Designing an antibody against a Bacteroides DUF4248 protein

The starting design is an antibody Fv that rests both its chains against a largely helical patch of a DUF4248 domain-containing protein from Bacteroides. All structures and binding effects here come from calculation rather than experiment.

Target: MIKVEKEVSNDYIIKGFKHFTQLATEYFQGHPDCNAARKRMRDTIDANLQLKAELTAASYTEHTTLLSPKMQQIIWAHWGPPIISLSENHANESDNKRI

Starting design: VH: DVQLQESGPSLVKPSQTLSLTCSVTGDSITDTEWSWIRKFPGNRLEYMGYVFYLGLTYYNPSLKSRISITRDTSKNQYYLDLNSVTTEDTATYYCANSKLKYWGQGTLVTVSA VL: DIVLTQSPATLSVTPGNSVSLSCRASQSVLNALHWYQQKSHESPRLLIKFARNRISGIPSRFSGSGSGTDFTLSINSVETEDFGMYFCQQSLNDVYTFGGGTKLEIK

Predicted complex (target, then binder):
């Protein structure tokens, strides 16, 4: 039986710029709203001096709302990719997914 | 092929400074995180801290007033200094790199009067 | 600090059988959870990074699963060379922490 988890990890790719809030809700899926997920993500970045330094060198600031591909790669190197189901992503997210 | 090797005294008296050297071959220490970890009797591991290429250091809060991690890139070495040791600092000390993939052999340091 | 609780503390197994080792985090560490093996008189050896990514050279009988707070290391068909200590470690923030370990021993 093929594990869905492995398929999702293998299919996650960085496709140009991404909104900070969208990535935050992908990483922190248990939060009641987008503001909570965004705050959790900024706080978690601030708690990792190496991650914050690498992001800052890529022009990240506390006001950044649009993440460059480089910023996304840096985050991925520290946290791994967010978990996204491959079957759901192909059917639903290609059409009309909003966060 | 990255190799790390710890060196320094195996016996240190209480109140003295424990000083260890990690010598690195097969990679330059200028570009990544370089760490110290210790293992107490009873198999408890403690991350002690790192030095990173931007001059950043991180020290475990439990050790912050006593620990210093420095490096000499011309020798490709980095160092641990732990001040004011007690018998509770007796442990095997490891250097490690690259998200803790490569580890030295470890060196047992005993703190005893 | 993020506390990692490993269970069981000791696991006795007959070679050929399969086992699962648990690591639970006091708060979500996303997928920033890594597994190490340490045999007597050796340095820790990284087995799995980011919850499930096996390191090159690690036998396929080792696998990792989980995310967030609950993680599992599975060893299918344990071999005699697998006995020793197993540690989980989180790297979500600078305060890297290790679990207390699970000792895998022969039954």
């Amino acid at each position: 039986m093929i594990k869905v988890e492995k398929e999702v990890s293998n299919d996650y790719i960085i496709k140009g710029f991404k909104h900070f809030t969208q990535l935050a809700t992908e990483y922190f899926q248990g939060h009641p709203d987008c503001n909570a997920a965004r705050k959790r993500m900024r706080d978690t970045i601030d708690a990792n001096l190496q991650l914050k330094a690498e992001l800052t060198a890529a022009s990240y600031t506390e006001h950044t709302t649009l993440l460059s591909p480089k910023m996304q790669q840096i985050i991925w190197a520290h946290w791994g990719p967010p978990i996204i189901s491959l079957s759901e992503n192909h059917a639903n997210e290609s059409d009309n997914k909003r966060i | 092929d990255v190799q790390l090797q710890e060196s320094g005294p195996s016996l240190v008296k209480p109140s003295q400074t424990l000083s260890l050297t990690c010598s690195v071959t097969g990679d330059s220490i200028t570009d990544t995180e370089w760490s110290w970890i210790r293992k107490f009797p009873g198999n408890r591991l403690e991350y002690m801290g790192y030095v990173f290429y931007l001059g950043l250091t991180y020290y475990n809060p439990s050790l912050k007033s006593r620990i210093s991690i420095t490096r000499d890139t011309s020798k490709n070495q980095y160092y641990l200094d732990l001040n004011s040791v007690t018998t509770e600092d007796t442990a095997t000390y490891y250097c490690a790199n690259s998200k803790l993939k490569y580890w030295g052999q470890g060196t047992l340091v005993t703190v005893s009067a | 600090d993020i506390v990692l609780t490993q269970s069981p503390a000791t696991l006795s197994v007959t070679p050929g059988n399969s086992v699962s080792l648990s690591c639970r985090a006091s708060q979500s560490v996303l997928n920033a959870l890594h597994w190490y093996q340490q045999k007597s008189h050796e340095s820790p050896r990284l087995l799995i990074k980011f919850a499930r990514n096996r390191i090159s050279g690690i036998p396929s009988r080792f696998s990792g699963s989980g995310s967030g707070t609950d993680f599992t290391l599975s060893i299918n068909s344990v071999e005699t060379e697998d006995f020793g200590m197993y540690f989980c470690q989180q790297s979500l923030n600078d305060v890297y922490t290790f679990g207390g370990g699970t000792k895998l021993e022969i039954k």

Numbering runs sequentially along each chain. Heavy-chain E33, Y50, F52 and L56 gather around the target's L49, Q50 and E54. Light-chain L30, F50 and L92 surround the target's W79, while light-chain D94 hydrogen-bonds to the target backbone at A47 and L49. Each step is compared with the reference, the best design so far.

What happens with heavy-chain F52G in CDR-H2 and light-chain D94K in CDR-L3? Computed binding goes down. No reliable pose emerges, so the explanation is inference: glycine removes the ring lying on the target's Q50 and E54, and lysine cannot accept a backbone NH's hydrogen bond as aspartate can.

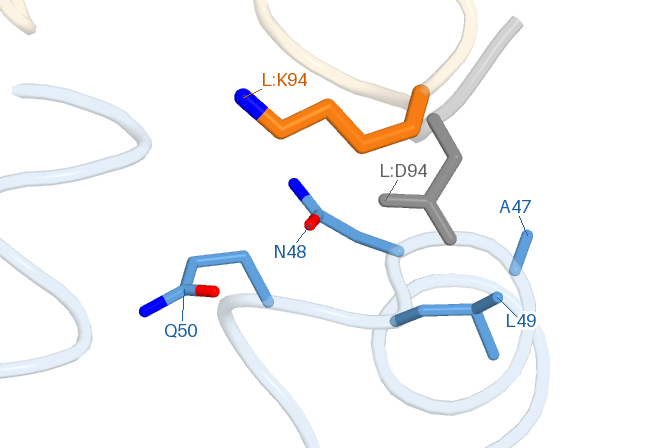
Light-chain D94K near target A47, N48, L49 and Q50, with the old side chain gray, the new orange and the target blue. Each close-up shows one of several predicted models, with close polar atoms joined by dashes; the description keeps to bonds found in a majority of the models.

How do heavy-chain E33V in CDR-H1 and light-chain R52M in CDR-L2 fare? Computed binding holds about level, and the reference stays. Valine still rests on the target's Q50. Methionine gives up a salt bridge to the target's E5 and only brushes S9, suggesting that this bridge is dispensable.

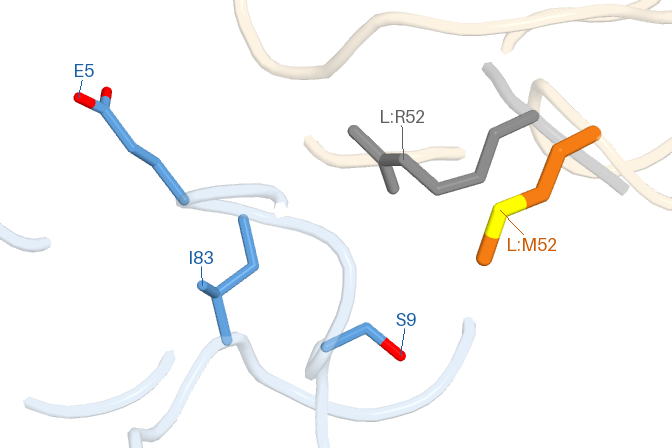
Light-chain R52M with target E5, S9 and I83.

What about light-chain Q27Y in CDR-L1 with light-chain L92M in CDR-L3? This is a much poorer predicted binder. Glutamine only grazed the target's R40, whereas leucine lay against T44 and W79, with a backbone bond to N48. The variant cannot be placed with confidence, leaving the cause open.

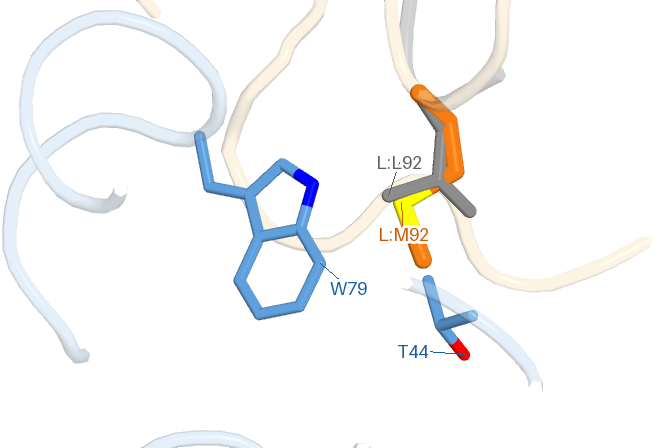
Light-chain L92M with target T44 and W79.

Suppose we make heavy-chain F52T and, in CDR-L3, light-chain Y96K? Computed binding goes up, and this becomes the reference. Threonine just reaches the target's Q50, where phenylalanine covered Q50 and E54, and lysine drops tyrosine's faint Q50 contact. The pose shifts, and heavy-chain Y50 gains a hydrogen bond to that glutamine's backbone. Shedding bulky rings may let the antibody settle differently.

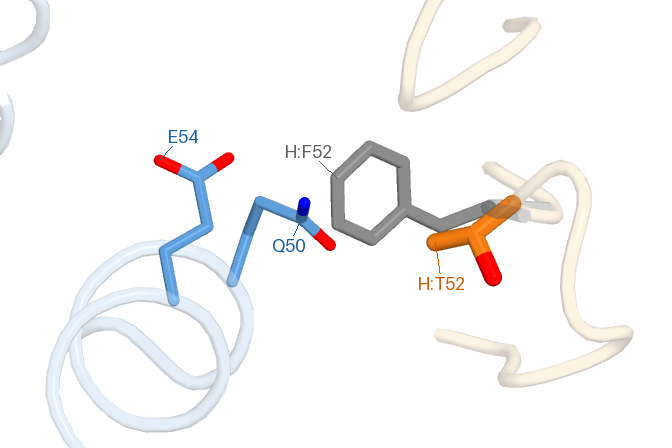
Heavy-chain F52T with target Q50 and E54.

Where do heavy-chain Y58W in CDR-H2 and light-chain A32L in CDR-L1 take us? Computed binding falls sharply. Glancing contacts become real packing, tryptophan on the target's L49 and leucine on W79, but the antibody moves. Added contact does not explain a loss; perhaps the bulk disturbs the surrounding fit.

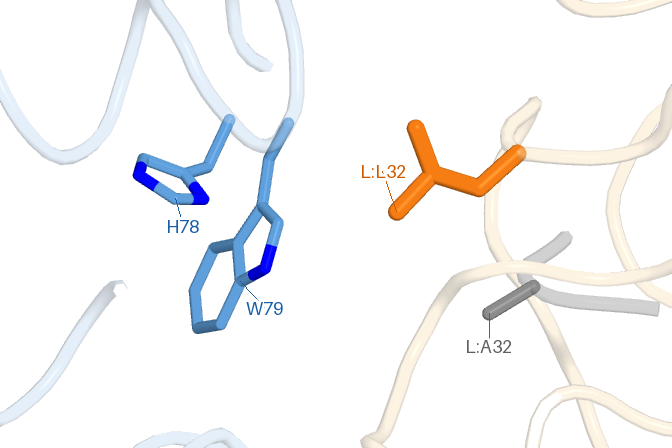
Light-chain A32L with target H78 and W79.

What follows from heavy-chain T57I in CDR-H2 and light-chain N31R in CDR-L1? The result is a better predicted binder and our new reference. Isoleucine brushes the target's L49, where threonine had no lasting contact. Arginine, whose long stem suits a nonpolar ring, lies on the target's P81; asparagine lay on I83. In the adjusted pose, heavy-chain T52 and Y53 both press on the target's Q50, and Y53 also on E54. Either change could be responsible.

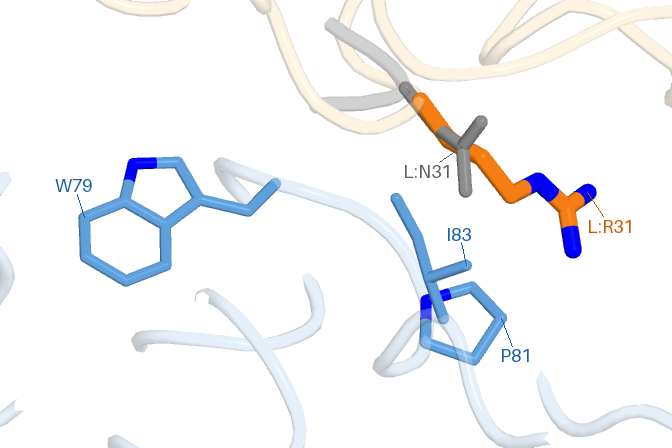
Light-chain N31R with target W79, P81 and I83.

And light-chain S28D in CDR-L1 with light-chain K96M? Computed binding goes down. As the pose moves, aspartate's backbone bonds to the target's R40, which serine only skimmed, though no salt bridge forms. Methionine loses lysine's slight touch on the target's N48. These small differences leave the decline unexplained.

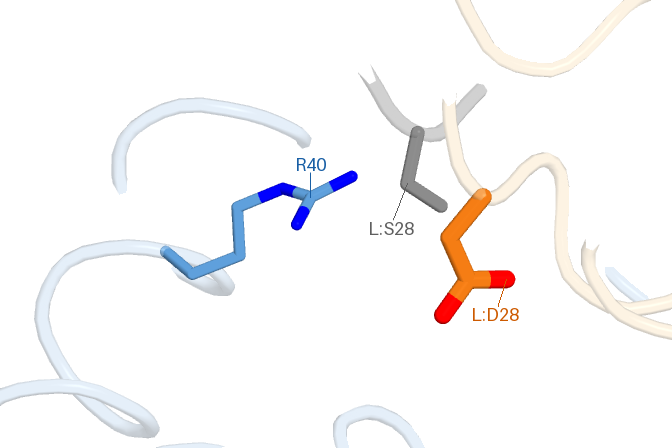
Light-chain S28D with target R40.

What if heavy-chain L54Y in CDR-H2 accompanies light-chain L92M? We get a far poorer predicted binder. Tyrosine turns a light touch on the target's A53 into packing and bonds to the Q50 backbone, while methionine keeps leucine's contacts and adds the target's F28. However, the pose shifts and heavy-chain Y53 comes off Q50 and E54. Both steps containing L92M fall steeply, which makes it suspect without isolating it.

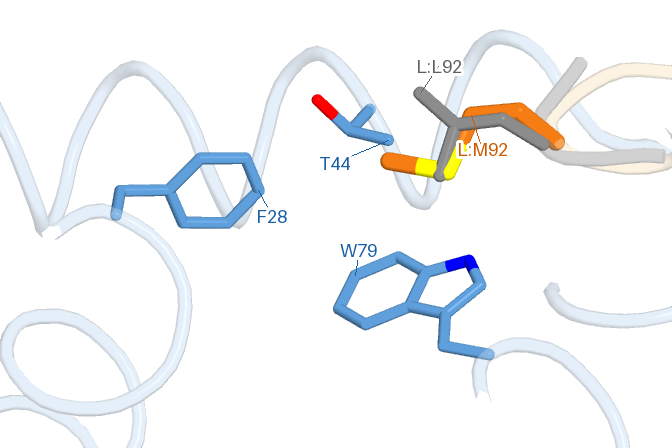
Light-chain L92M with target F28, T44 and W79.

How does heavy-chain L54I do alongside light-chain D94L? Computed binding drops steeply. Isoleucine grazes the target's A53 just as leucine did. At light-chain 94, the hydrogen bonds to the target's A47 and L49 vanish and packing weakens. A nonpolar side chain cannot replace a carboxylate's hydrogen bond, so this is the likelier cause.

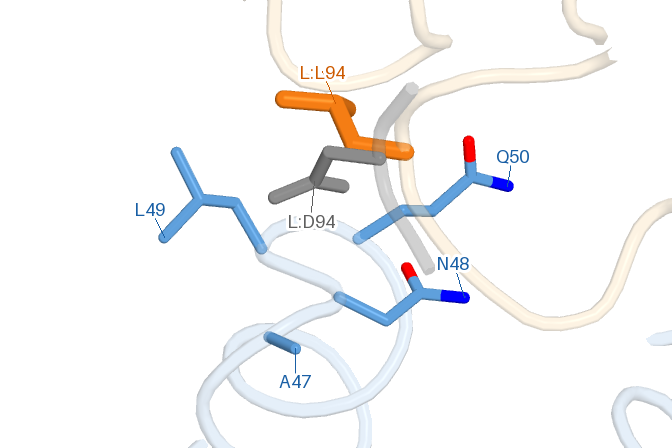
Light-chain D94L with target A47, N48, L49 and Q50.

What about pairing light-chain D94L with light-chain L30M in CDR-L1? Computed binding goes far down. Methionine preserves leucine's packing on the target's Y27, F28 and W79. L94 keeps the backbone bond to the target's A47 but again lacks the bond to L49, and light-chain N93 comes off A47. A new salt bridge from heavy-chain K99 to the target's E5 does not compensate.

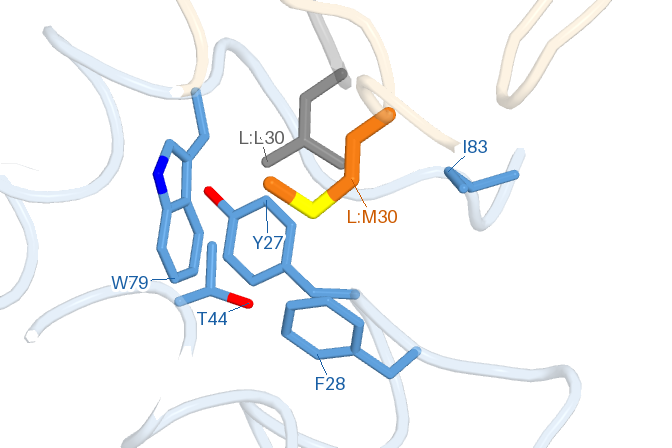
Light-chain L30M with target Y27, F28, T44, W79 and I83.

Now take heavy-chain D27Y in CDR-H1 and heavy-chain L56R in CDR-H2: what results? A much poorer predicted binder. Where aspartate had no steady partner, tyrosine reaches the target's tail, bonding to the K97 backbone and resting on I99. Arginine, though, gives up leucine's snug contact with the target's L49. Tail contacts may be a poor exchange for that hydrophobic pairing.

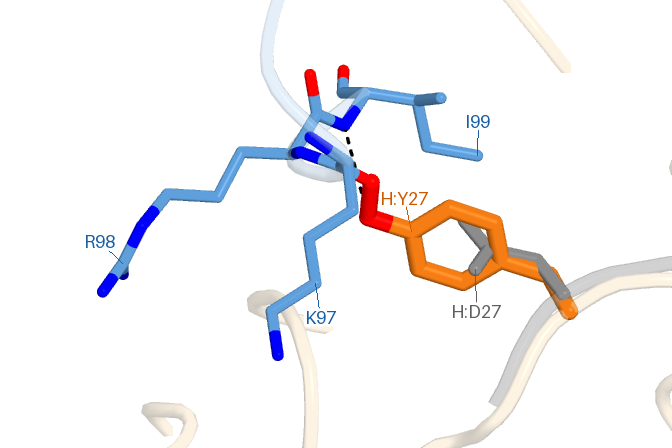
Heavy-chain D27Y with target K97, R98 and I99, the old binder overlaid on the new pose.

What do heavy-chain D31P in CDR-H1 and light-chain L92S bring? Computed binding goes down heavily. Heavy-chain 31 holds no steady target contact in either form, although proline could alter its loop. Serine only skims the target's T44, N48 and W79, probably being too small and polar to fill leucine's place. Light-chain L30 also loses the target's Y27, and heavy-chain Y53 loses Q50 and E54.

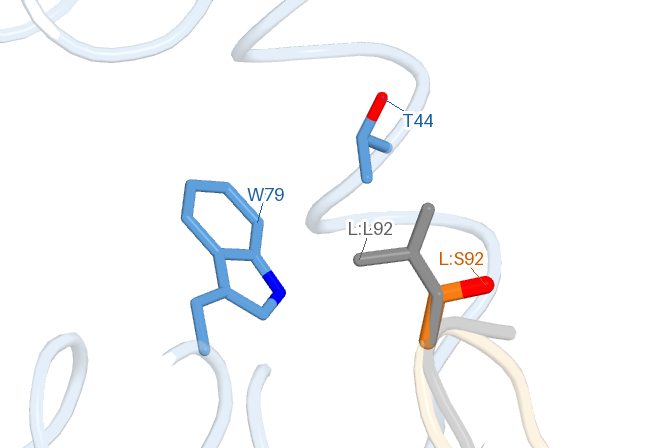
Light-chain L92S with target T44 and W79.

How about heavy-chain E33A with light-chain N53T in CDR-L2? Computed binding hardly moves, so we keep the reference. Alanine surrenders glutamate's hydrogen bond and packing with the target's Q50, but also removes a negative charge near the target's E54; these effects may cancel. Threonine loses asparagine's contact with the target's E7.

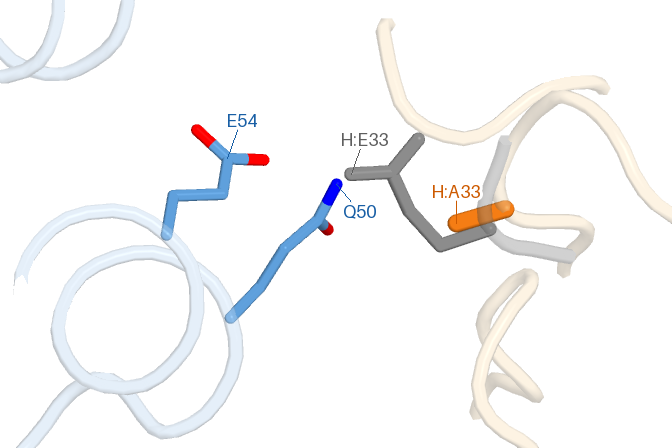
Heavy-chain E33A with target Q50 and E54.

What comes of light-chain L30R with light-chain S91D in CDR-L3? The pair gives a far poorer predicted binder. Leucine sat among the target's Y27, F28 and W79, and serine lightly met N48 and H78. No dependable pose remains, but burying charges by this aromatic patch is plausibly costly.

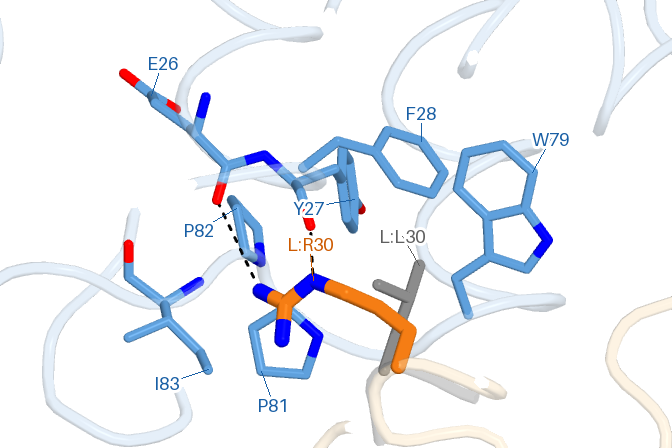
Light-chain L30R with target Y27, F28, W79 and their neighbors.

Suppose the changes are heavy-chain T52Q and, in CDR-L2, light-chain F50Y? Computed binding goes down. Glutamine merely brushes the target's Q50 and A53, where compact threonine fitted against L49 and Q50. Tyrosine keeps the target's H78 and W79 and bonds to the A77 backbone, but loses G80. The new bond may not repay the looser packing.

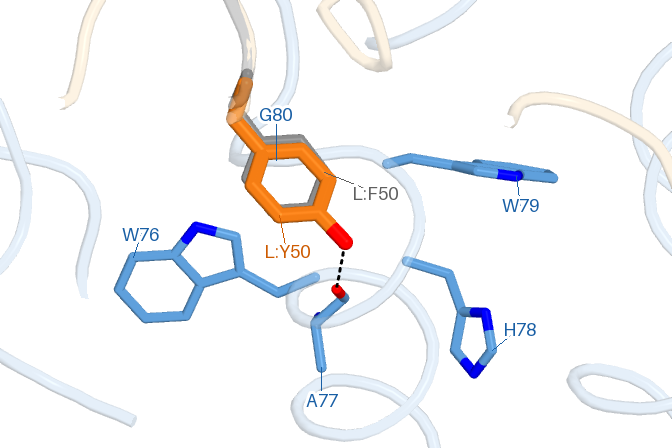
Light-chain F50Y with target W76, A77, H78, W79 and G80.

What happens within CDR-H2 with heavy-chain L56N and I57F? This is a poorer predicted binder. Both positions let go of the target's L49, asparagine only grazing A53, and heavy-chain Y53 slips off Q50 and E54. As with L56R, a polar side chain seems an unsuitable partner for the target's leucine.

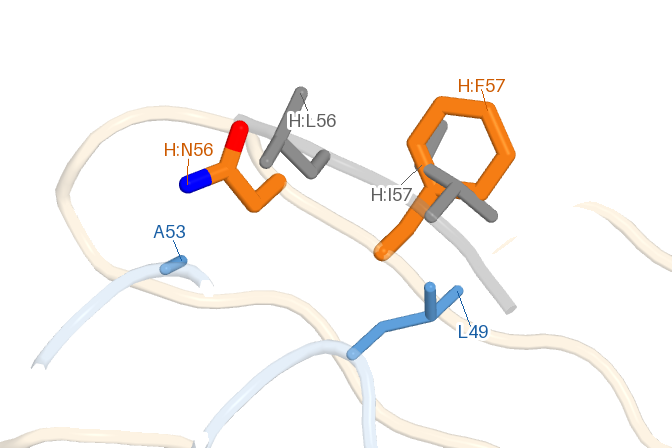
Heavy-chain L56N and I57F with target L49 and A53.

Where do heavy-chain K99W in CDR-H3 and light-chain L30W lead? Computed binding goes down sharply. Heavy-chain W99 packs against the target's A77, which lysine scarcely reached. Light-chain W30 keeps the target's Y27 and finds P82 but abandons F28 and W79, while light-chain R31 leaves P81. Tryptophan looks too large for leucine's niche.

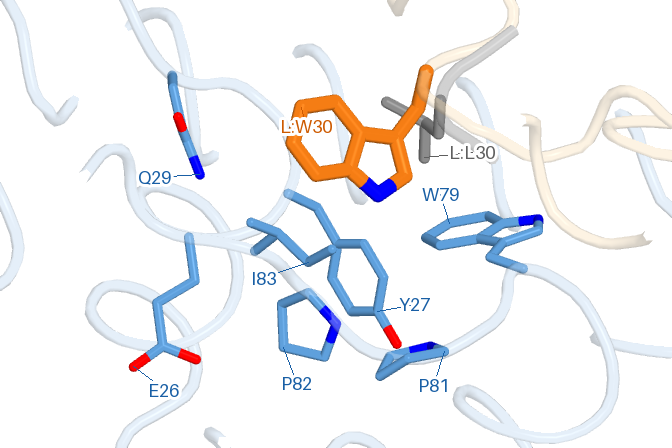
Light-chain L30W with target Y27, W79, P81, P82 and their neighbors.

And what of heavy-chain Y53S in CDR-H2 with light-chain I55E in CDR-L2? Computed binding goes up, and the reference takes both changes. Tyrosine lay against the target's Q50 and E54; in a shifted pose, serine hydrogen-bonds to Q50 through both backbone and side chain. Light-chain 55 has no steady target contact before or after, so serine is the more evident explanation, though it is not tested alone.

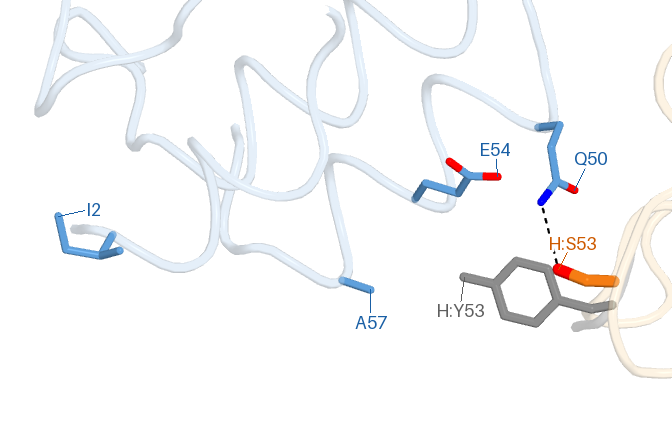
Heavy-chain Y53S with target I2, Q50, E54 and A57.

That design is the best overall, a far better predicted binder than the start, with a confidently modelled interface. It carries heavy-chain F52T, Y53S and T57I and light-chain N31R, I55E and Y96K.

Final design: VH: DVQLQESGPSLVKPSQTLSLTCSVTGDSITDTEWSWIRKFPGNRLEYMGYVTSLGLIYYNPSLKSRISITRDTSKNQYYLDLNSVTTEDTATYYCANSKLKYWGQGTLVTVSA VL: DIVLTQSPATLSVTPGNSVSLSCRASQSVLRALHWYQQKSHESPRLLIKFARNRESGIPSRFSGSGSGTDFTLSINSVETEDFGMYFCQQSLNDVKTFGGGTKLEIK

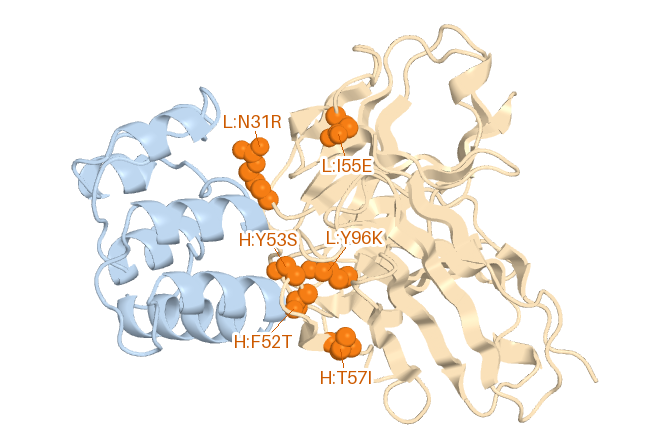
The final complex, with the target pale blue, the binder pale orange and side chains that differ from the start as orange spheres.

So what does this target want? Since the changes come in pairs, preferences at single positions are inferences. Around the target's Y27, F28, T44 and W79, the predictions favor leucine at light-chain 30 and 92, with light-chain F50 along H78 to G80 and light-chain R31 on P81. At the target's A47 to L49, they favor the hydrogen bonds of light-chain D94, with hydrophobic heavy-chain L56 against L49. Around the target's Q50, they favor small hydroxyl-bearing residues, heavy-chain T52 and S53, beside the hydrogen bond from heavy-chain Y50. Heavy-chain 33 and light-chain 52 and 53 appear tolerant. The predictions argue against charge or extra bulk by the aromatic patch, shrinking light-chain L92, polar replacements for heavy-chain L56, and trading light-chain D94's bonds for contacts elsewhere.